User: The target is Zymomonas mobilis glucokinase (UniProt P21908): MEIVAIDIGGTHARFSIAEVSNGRVLSLGEETTFKTAEHASLQLAWERFGEKLGRPLPRAAAIAWAGPVHGEVLKLTNNPWVLRPATLNEKLDIDTHVLINDFGAVAHAVAHMDSSYLDHICGPDEALPSDGVITILGPGTGLGVAHLLRTEGRYFVIETEGGHIDFAPLDRLEDKILARLRERFRRVSIERIISGPGLGNIYEALAAIEGVPFSLLDDIKLWQMALEGKDNLAEAALDRFCLSLGAIAGDLALAQGATSVVIGGGVGLRIASHLPESGFRQRFVSKGRFERVMSKIPVKLITYPQPGLLGAAAAYANKYSEVE

The starting nanobody, numbered sequentially like the target, is: EVQLVESGGRLVRTGGSLRLSCAASGRIFSTYAMGWFRQAPGKEREVVAAISWGGGSTWHADFVKGRFTISRDNAKNTVYLQMNSLKPEDTAVYYCAADSYGLEYTSPYDYWGQGTQVTVSS

Computed backbone of the complex, before any changes:
Amino acid sequence: MEIVAIDIGGTHARFSIAEVSNGRVLSLGEETTFKTAEHASLQLAWERFGEKLGRPLPRAAAIAWAGPVHGEVLKLTNNPWVLRPATLNEKLDIDTHVLINDFGAVAHAVAHMDSSYLDHICGPDEALPSDGVITILGPGTGLGVAHLLRTEGRYFVIETEGGHIDFAPLDRLEDKILARLRERFRRVSIERIISGPGLGNIYEALAAIEGVPFSLLDDIKLWQMALEGKDNLAEAALDRFCLSLGAIAGDLALAQGATSVVIGGGVGLRIASHLPESGFRQRFVSKGRFERVMSKIPVKLITYPQPGLLGAAAAYANKYSEVE
Amino acid sequence: EVQLVESGGRLVRTGGSLRLSCAASGRIFSTYAMGWFRQAPGKEREVVAAISWGGGSTWHADFVKGRFTISRDNAKNTVYLQMNSLKPEDTAVYYCAADSYGLEYTSPYDYWGQGTQVTVSS
């Protein structure tokens, strides 16, 4: 059956026709991208998409939404659209829909993703297990965390706000980093460390600890300097970023009994070549007497270019497409 | 696991100069404060100089102040000790050490190199 897959962010929304059958996504059509500021509502963009295709749209929608999806009224920063889930079918003239968080969409995409889009980072170089829990995390503008349970030929996605759990320091430098960050944030979530802006937070803390002047740097420039090794403090901040990413990935995997871990997000792609040579693995496995258990968990990186549309379509297929 | 390998120690005349290097492998070098220590025969090991993770803070023992300079290059995973105006009493085995705690010259250091011999002849 055909559905309309939609990936809605703050400034852009992407539309595609997807074909779903037997709990699977068979195909994704060509993307159409709209600037959300140029359309007053989702309904108007929906109508514009139908006009562009020159056909009636399918009576089913799958929506990935870059924010919380629970509630009567959904809003995003920098997006004029207001979504009311209870009226969505009426407003779009559809029979069925799914509405999921954007990182929940990433988890759904992982369940359907060809293994060629999952690059090895550390641990056993094996395909993801067919059964068990996959812990999925992705640093980007924030830190996305989701879990994927695969069992008995089915899968279930658990959307979370795991990026907002507390930062736990694991050595005395991190004790000092935490102390500096508490001056700015009071409670320091792991997202304050593990995100695009998080590198800047670490860099500023390290500058303060060393007693050197701190200037606000553009995040893009800071990331470039760190990855190219052109500044001692920037590189130290990147190393701390990778140590903390390994630590939290391991904690989440241990807490959920994961059999594999998948890293995504825009920052994940940027550090892909750095992670294997960083302290990521050491912090991932350093869980005391569970070190041997942790060492058997494969860690992969998502390289699929735009997982949001695939994930939305997959979520619809998982909920509504026939399992027969 | 961090491994530290010192190099550059040799015989040198009084008043001469020498540069020691310490290469780190394994773990990320930039996450550690680094120090140089020395031990002469029959004496206790003593701290010579220390440097913070980013290199913005340094410390030098009074007996080498003005003569020795510690520095680091995080891109090369290397810490250096530039030794000028060498004296016979600088004769010792010099050790590189790494500490995750920060710039602490009185604390136990986490990792140590094997040492490099510096001999200053009169």
């Amino acid at each position: 059956m055909e559905i309309v897959a939609i990936d809605i962010g703050g400034t852009h929304a992407r539309f595609s026709i997807a074909e779903v059958s037997n709990g699977r996504v068979l195909s994704l059509g060509e993307e159409t991208t709209f600037k959300t500021a140029e359309h007053a509502s989702l309904q108007l963009a929906w109508e514009r998409f139908g006009e562009k295709l020159g056909r009636p749209l399918p009576r089913a929608a799958a929506i990935a939404w870059a924010g919380p999806v629970h509630g009567e009224v959904l809003k995003l920063t920098n997006n004029p659209w207001v979504l009311r889930p209870a009226t969505l079918n009426e407003k779009l003239d559809i029979d069925t829909h799914v509405l999921i968080n954007d990182f929940g969409a990433v988890a759904h995409a992982v369940a359907h993703m060809d293994s060629s889009y999952l690059d090895h980072i550390c641990g056993p170089d094996e395909a993801l297990p067919s059964d068990g829990v996959i812990t999925i995390l992705g640093p980007g503008t924030g830190l996305g965390v989701a879990h994927l349970l695969r069992t008995e030929g089915r899968y279930f996605v658990i959307e979370t706000e795991g990026g907002h759990i507390d930062f736990a320091p694991l050595d005395r430098l991190e004790d000092k980093i935490l102390a500096r960050l508490r001056e700015r944030f009071r409670r320091v979530s792991i997202e304050r460390i593990i995100s695009g802006p998080g590198l800047g937070n670490i860099y500023e803390a390290l500058a303060a600890i060393e007693g050197v002047p701190f200037s606000l740097l553009d995040d893009i420039k800071l990331w470039q300097m760190a990855l190219e090794g052109k500044d001692n403090l920037a590189e130290a901040a990147l190393d701390r970023f990778c140590l903390s990413l390994g630590a939290i990935a391991g904690d989440l995997a241990l807490a959920q009994g994961a059999t594999s871990v998948v890293i995504g997000g825009g920052v994940g792609l940027r550090i892909a070549s750095h992670l294997p040579e960083s302290g990521f693995r050491q912090r991932f496995v350093s869980k005391g007497r569970f070190e041997r258990v942790m060492s058997k968990i494969p860690v992969k990186l998502i390289t699929y270019p735009q997982p949001g549309l695939l994930g939305a379509a997959a979520a619809y297929a998982n909920k509504y497409s026939e399992v027969e | 696991e961090v491994q530290l390998v010192e190099s550059g120690g040799r015989l040198v005349r009084t008043g001469g100069s020498l540069r020691l290097s310490c290469a780190a492998s394994g773990r990320i070098f930039s996450t550690y404060a680094m120090g140089w220590f020395r031990q002469a025969p029959g004496k206790e090991r003593e701290v010579v100089a220390a440097i913070s993770w980013g290199g913005g803070s340094t410390w030098h023992a009074d007996f080498v102040k003005g003569r020795f300079t510690i520095s680091r290059d995080n891109a090369k995973n290397t810490v250096y000790l530039q030794m000028n105006s060498l004296k016979p009493e600088d004769t010792a085995v010099y050790y590189c050490a790494a500490d995750s705690y920060g710039l602490e010259y009185t604390s136990p250091y986490d990792y140590w190199g094997q040492g490099t011999q510096v001999t200053v002849s009169s």

Expert: Every structure and binding outcome here comes from prediction rather than measurement.

User: Does Leu103 to Glu in the binder's CDR3 favour binding or disfavour it?

Expert: Neither, the predictions suggest. The nanobody finds no reliable pose with either residue, so the starting design remains the running best.

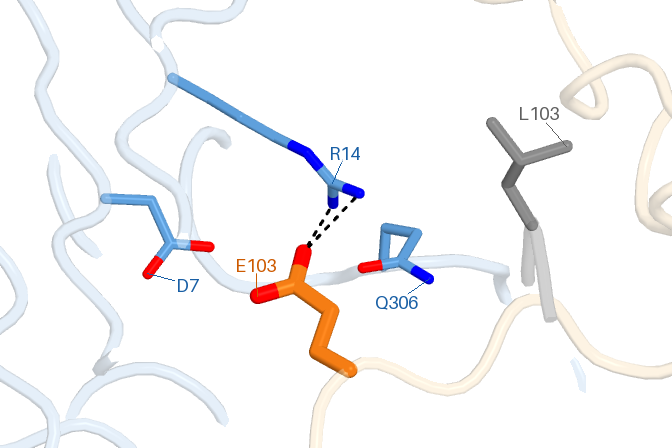
Leu103 to Glu, with the old binder overlaid on the new pose, the old side chain gray, the new one orange and target Asp7, Arg14 and Gln306 blue. Only one of the repeated predictions is pictured each time, with dashes for its possible hydrogen bonds; the text goes by what most predictions agree on, which may be fewer bonds.

User: Does the variant with Ile28 to Lys, Ser57 to Tyr, Tyr101 to Trp and Pro108 to Glu weaken or strengthen the association?

Expert: It is predicted to do neither. Despite mutations in all three CDRs, there is still no trustworthy interface.

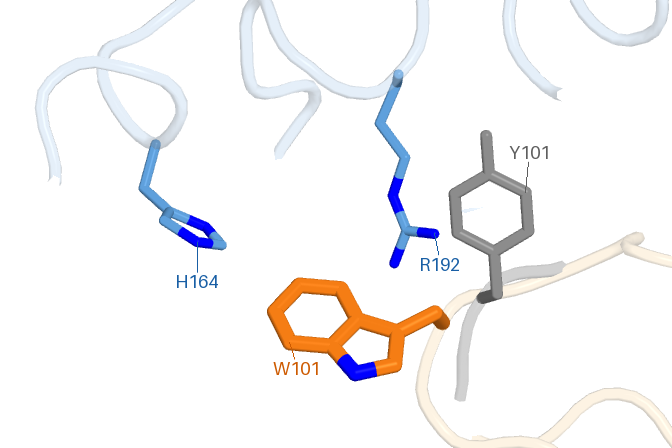
Tyr101 to Trp, overlaid on the new pose, with target His164 and Arg192.

User: Do Gly54 to Tyr and Gly55 to Tyr in CDR2, with Tyr101 to Leu in CDR3, tend to improve or spoil binding?

Expert: They seem to do neither in the predictions. The pose stays uncertain, and the starting design stands.

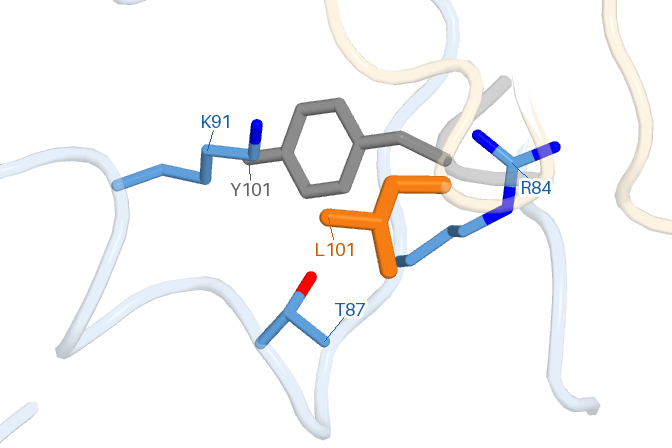
Tyr101 to Leu, overlaid on the new pose, with target Arg84, Thr87 and Lys91.

User: Would Ile28 to Lys, Ser30 to Ala and Thr31 to Gly in CDR1, plus Tyr101 to Trp, compromise the binder's hold?

Expert: Unlikely; the predicted hold tightens greatly, making this the running best. A well-defined pose appears. Lys28 hydrogen-bonds backbone to backbone with target Glu277, Ala30 rests against target Glu235 and Asp239, and the Gly31 backbone bonds to target Asp239 and Arg240. Trp101 lies against target Arg172, Leu173, Lys176 and Ile209.

Smaller residues may let CDR1 approach the target helix, while tryptophan offers a broad surface for aliphatic side chains. Lys28 and Trp101 did not suffice in their earlier combination, and no mutation can take sole credit.

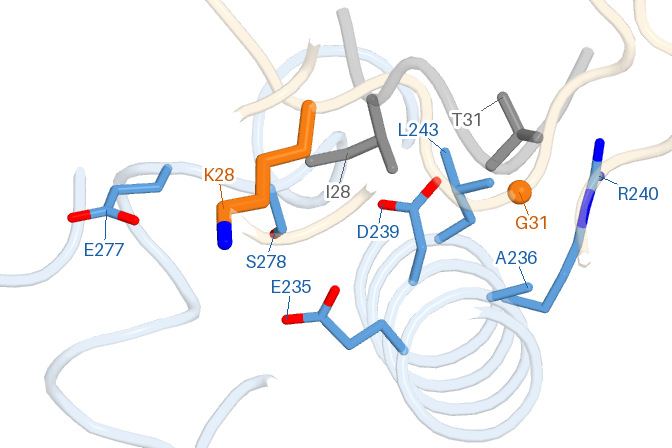
Thr31 to Gly and Ile28 to Lys, with target Glu235, Asp239, Arg240 and Glu277.

User: On this background, is Leu103 to Glu harmful or helpful?

Expert: Very harmful, by prediction, so it is dropped. Leu103 has no consistent target contact, yet replacing it leaves no reliable pose. The contacts do not explain why.

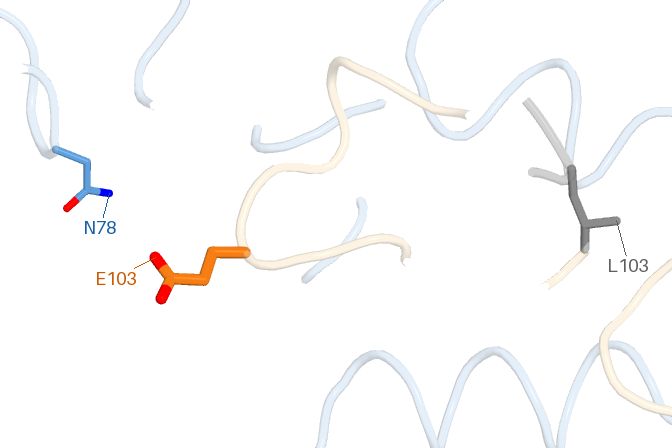
Leu103 to Glu, overlaid on the new pose, with target Asn78.

User: Does Ser57 to Phe with Leu103 to Glu favour binding or disfavour it?

Expert: It strongly disfavours predicted binding. In the running best, Ser57 in CDR2 only grazes target Glu210; the variant has no dependable pose. Glu103 alone has that effect, so phenylalanine need not be responsible.

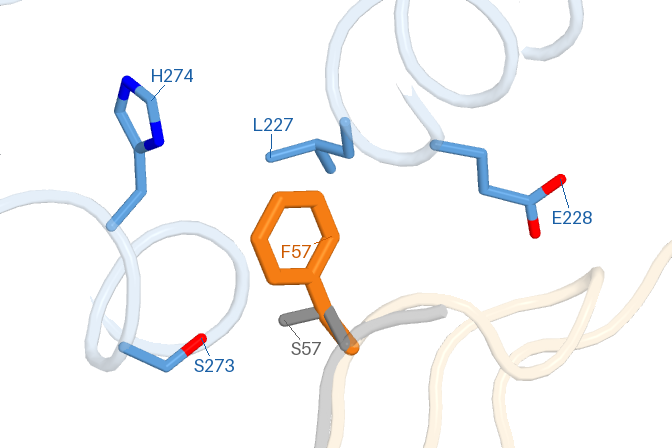
Ser57 to Phe, overlaid on the new pose, with target Leu227, Glu228, Ser273 and His274.

User: Does Lys28 to Arg with Glu104 to Thr weaken or strengthen the association?

Expert: It greatly weakens the modelled association. The pose becomes uncertain, taking with it Lys28's backbone bond and the salt bridge from Glu104 in CDR3 to target Arg172. Losing that charge pair is a plausible cause, though it is not isolated.

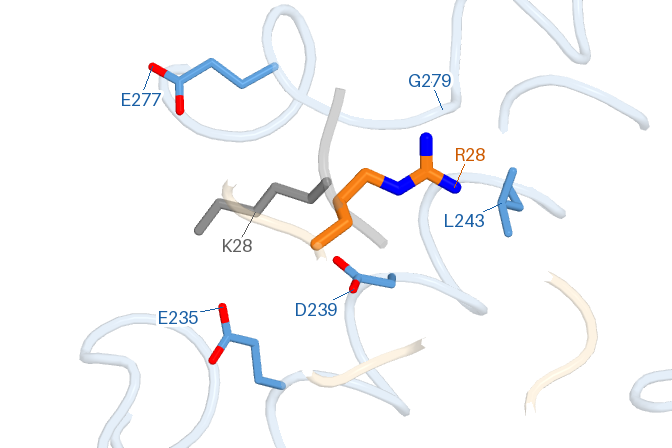
Lys28 to Arg, with target Glu235, Asp239, Leu243, Glu277 and Gly279.

User: Do Lys28 to Arg, Phe29 to Met and Ser57 to Thr tend to improve or spoil binding?

Expert: They improve predicted binding and join the running best. Arg28 keeps the backbone bond, leans on target His274 and Glu277, and forms salt bridges with target Glu235 and Glu277. Met29, like phenylalanine, only brushes target Asp239. Thr57 now hydrogen-bonds to the backbone of target Glu210, which also gains a bond from binder Trp53 while losing those from Gly55 and Gly56. Either loop could account for the gain.

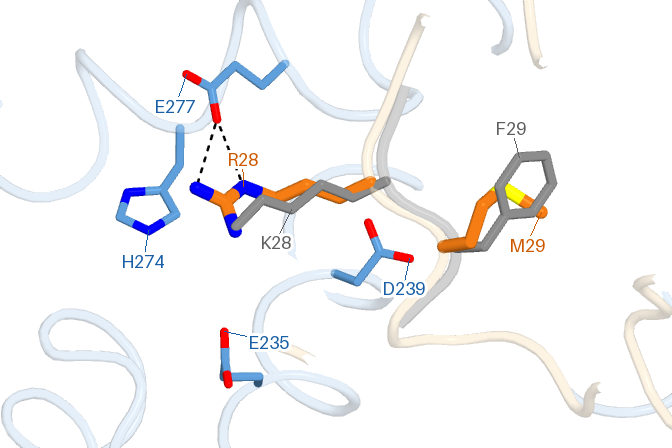
Lys28 to Arg and Phe29 to Met, with target Glu235, Asp239, His274 and Glu277.

User: Would Ala30 to Thr, Thr57 to Tyr, Asp99 to Gly and Leu103 to Glu compromise the hold?

Expert: Yes, severely, according to the prediction. No convincing pose remains. The mutations replace residues touching target Glu235 (Ala30), bonding to target Glu210 (Thr57) and pairing with target Arg172 (Asp99). With Glu103 also present, the blame cannot be divided.

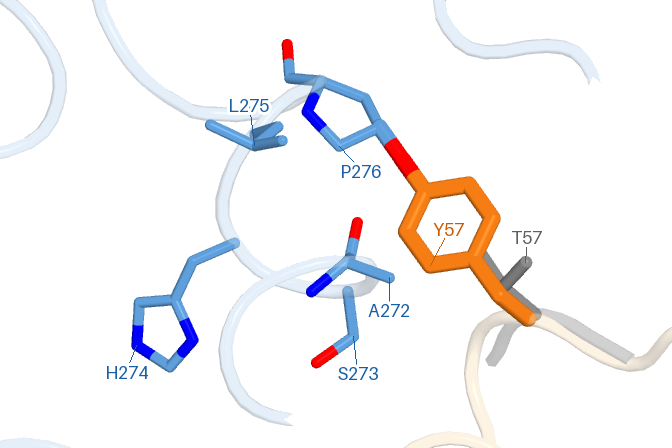
Thr57 to Tyr, overlaid on the new pose, with target Ala272 through Pro276.

User: Are Gly102 to Tyr, Leu103 to Glu and Tyr105 to Leu harmful or helpful together?

Expert: Very harmful, as modelled. None of the original CDR3 residues contacts the target steadily, yet the pose becomes unreliable, perhaps because the loop changes shape.

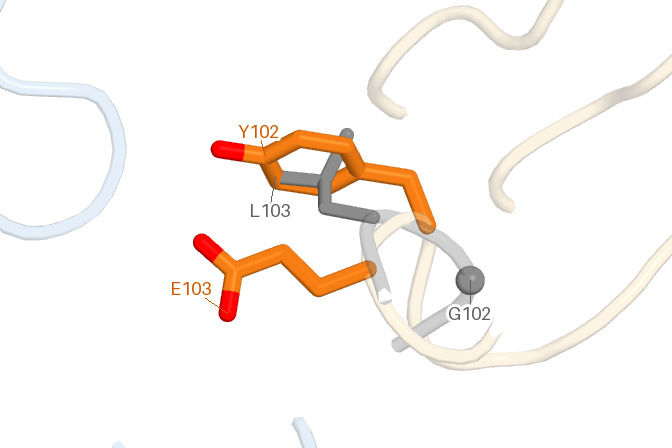
Gly102 to Tyr and Leu103 to Glu, with no target residue close enough to draw.

User: Do Ala30 to Gly, Gly102 to Tyr and Leu103 to Glu favour binding or disfavour it?

Expert: They disfavour predicted binding, although a pose survives. Gly30 gives up alanine's packing against target Glu235 and only skims target Ala236 and Asp239. Tyr102 finds no steady partner, while Glu103 gains a salt bridge to target Arg172. In CDR2, Trp53 loses its hydrogen bonds to target Leu206 and Glu210, and Gly54 its bond to Glu210. These losses may outweigh the new contacts.

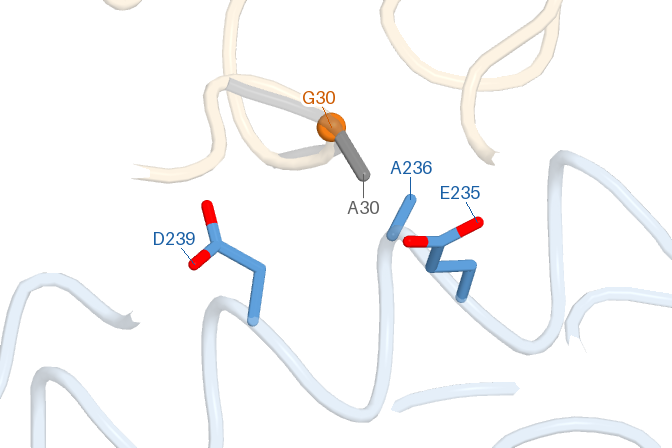
Ala30 to Gly, with target Glu235, Ala236 and Asp239.

User: Does the variant with Arg28 to Lys, Asp99 to Gly and Pro108 to Glu weaken or strengthen the association?

Expert: It strengthens the computed association and becomes the running best. Lys28 loses arginine's salt bridges but keeps the backbone bond and packing with target Glu277. In CDR3, Glu108 forms a salt bridge with target Arg172, which proline hardly reached, while Asp99's bridge and Ser107's hydrogen bond to it disappear. Position 108 may present the acid better, though these mutations are judged together.

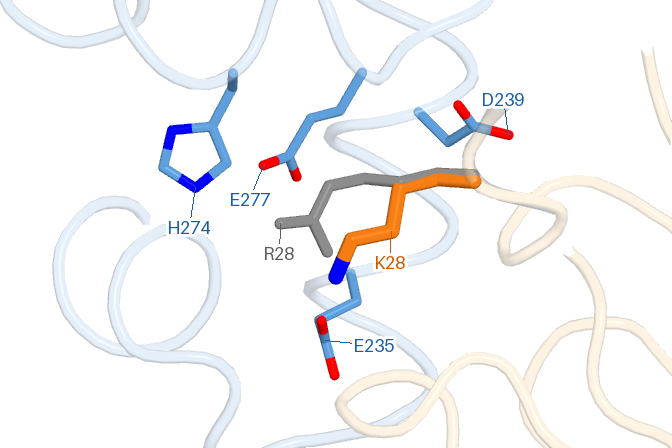
Arg28 to Lys, with target Glu235, Asp239, His274 and Glu277.

User: Does Lys28 to Arg with Tyr105 to Leu tend to improve or spoil binding?

Expert: It tends to spoil predicted binding. Arg28 adds a hydrogen bond to target His274 and a salt bridge to target Glu277, and position 105 has no lasting contact either way. Binder Trp53 again loses its hydrogen bonds, which may matter more.

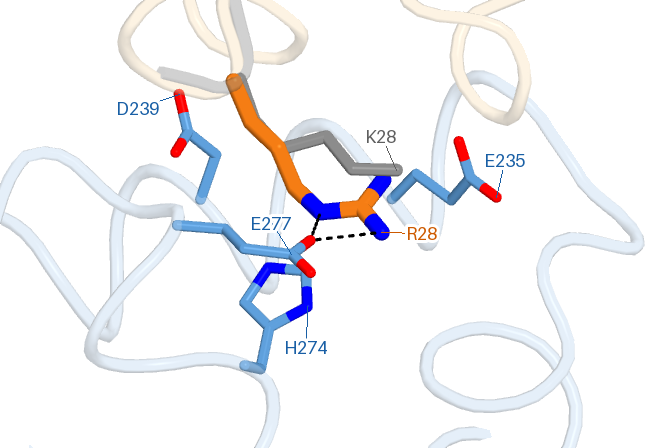
Lys28 to Arg, with target Glu235, Asp239, His274 and Glu277.

User: Would Lys28 to Arg with Leu103 to Glu compromise the hold?

Expert: Yes, the hold is expected to loosen. Arg28 gains salt bridges to target Glu235 and Glu277, and Glu103 pairs with target Arg172, which leucine only grazes. Once more Trp53's hydrogen bonds vanish, suggesting that extra charge pairs do not compensate for a poorer CDR2 fit.

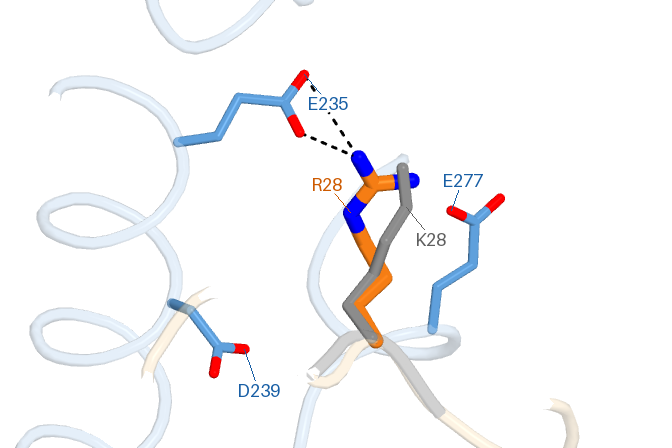
Lys28 to Arg, with target Glu235, Asp239 and Glu277.

User: Is Lys28 to Arg alone harmful or helpful?

Expert: Very harmful, the prediction says, so lysine stays. Arginine adds salt bridges to target Glu235 and Glu277 and a hydrogen bond to target His274. Meanwhile, binder Arg27 loses its packing against target Ser278 and its hydrogen bond to target Gln282, and binder Tyr32 parts from target Leu243. The bulkier guanidinium group may shift CDR1 on this background, although arginine featured in an earlier improvement. The contacts do not fully explain so large a drop.

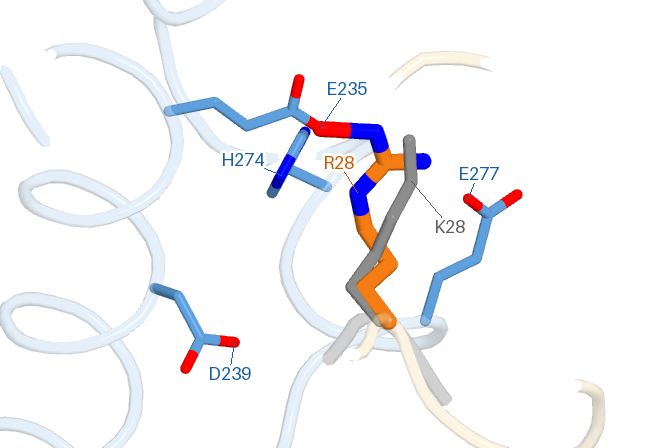
Lys28 to Arg, with target Glu235, Asp239, His274 and Glu277.

User: Which design is best overall?

Expert: The one carrying Ile28 to Lys, Phe29 to Met, Ser30 to Ala, Thr31 to Gly, Ser57 to Thr, Asp99 to Gly, Tyr101 to Trp and Pro108 to Glu. It has a confident modelled interface and is predicted to bind far better than the start.

Its sequence is: EVQLVESGGRLVRTGGSLRLSCAASGRKMAGYAMGWFRQAPGKEREVVAAISWGGGTTWHADFVKGRFTISRDNAKNTVYLQMNSLKPEDTAVYYCAAGSWGLEYTSEYDYWGQGTQVTVSS

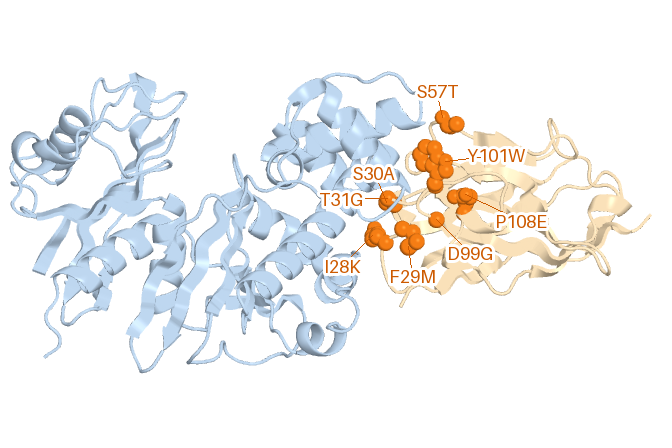
The final complex, with the target pale blue, the binder pale orange and side chains that differ from the start as orange spheres.

User: What does this target want from a binder?

Expert: In CDR1, the predictions favour small residues, Ala30 and Gly31, against the target helix bearing Glu235, Asp239 and Arg240. They prefer lysine to arginine at 28 in the final design, with its backbone bonded to target Glu277 and neighbouring Arg27 reaching target Gln282.

In CDR2, they favour Trp53 covering target Leu173, Leu206, Ile209 and Ala236, and joining Ser52, Gly54 and Thr57 in hydrogen bonding to target Glu210. In CDR3, they favour a large aromatic, Trp101, against target Arg172, Lys176 and Ile209, and an acid, Glu108, paired with that arginine. Framework Arg72, Asn74 and Ala75 add contacts around target Asn232 and Glu235.

They disfavour glutamate at 103 and variants that lose Trp53's hydrogen bonds. Aromatics at 57 and mutations at 102, 104 or 105 appear only in unsuccessful combinations, so their individual effects are unknown. Added salt bridges do not reliably improve predicted binding when contacts elsewhere are lost.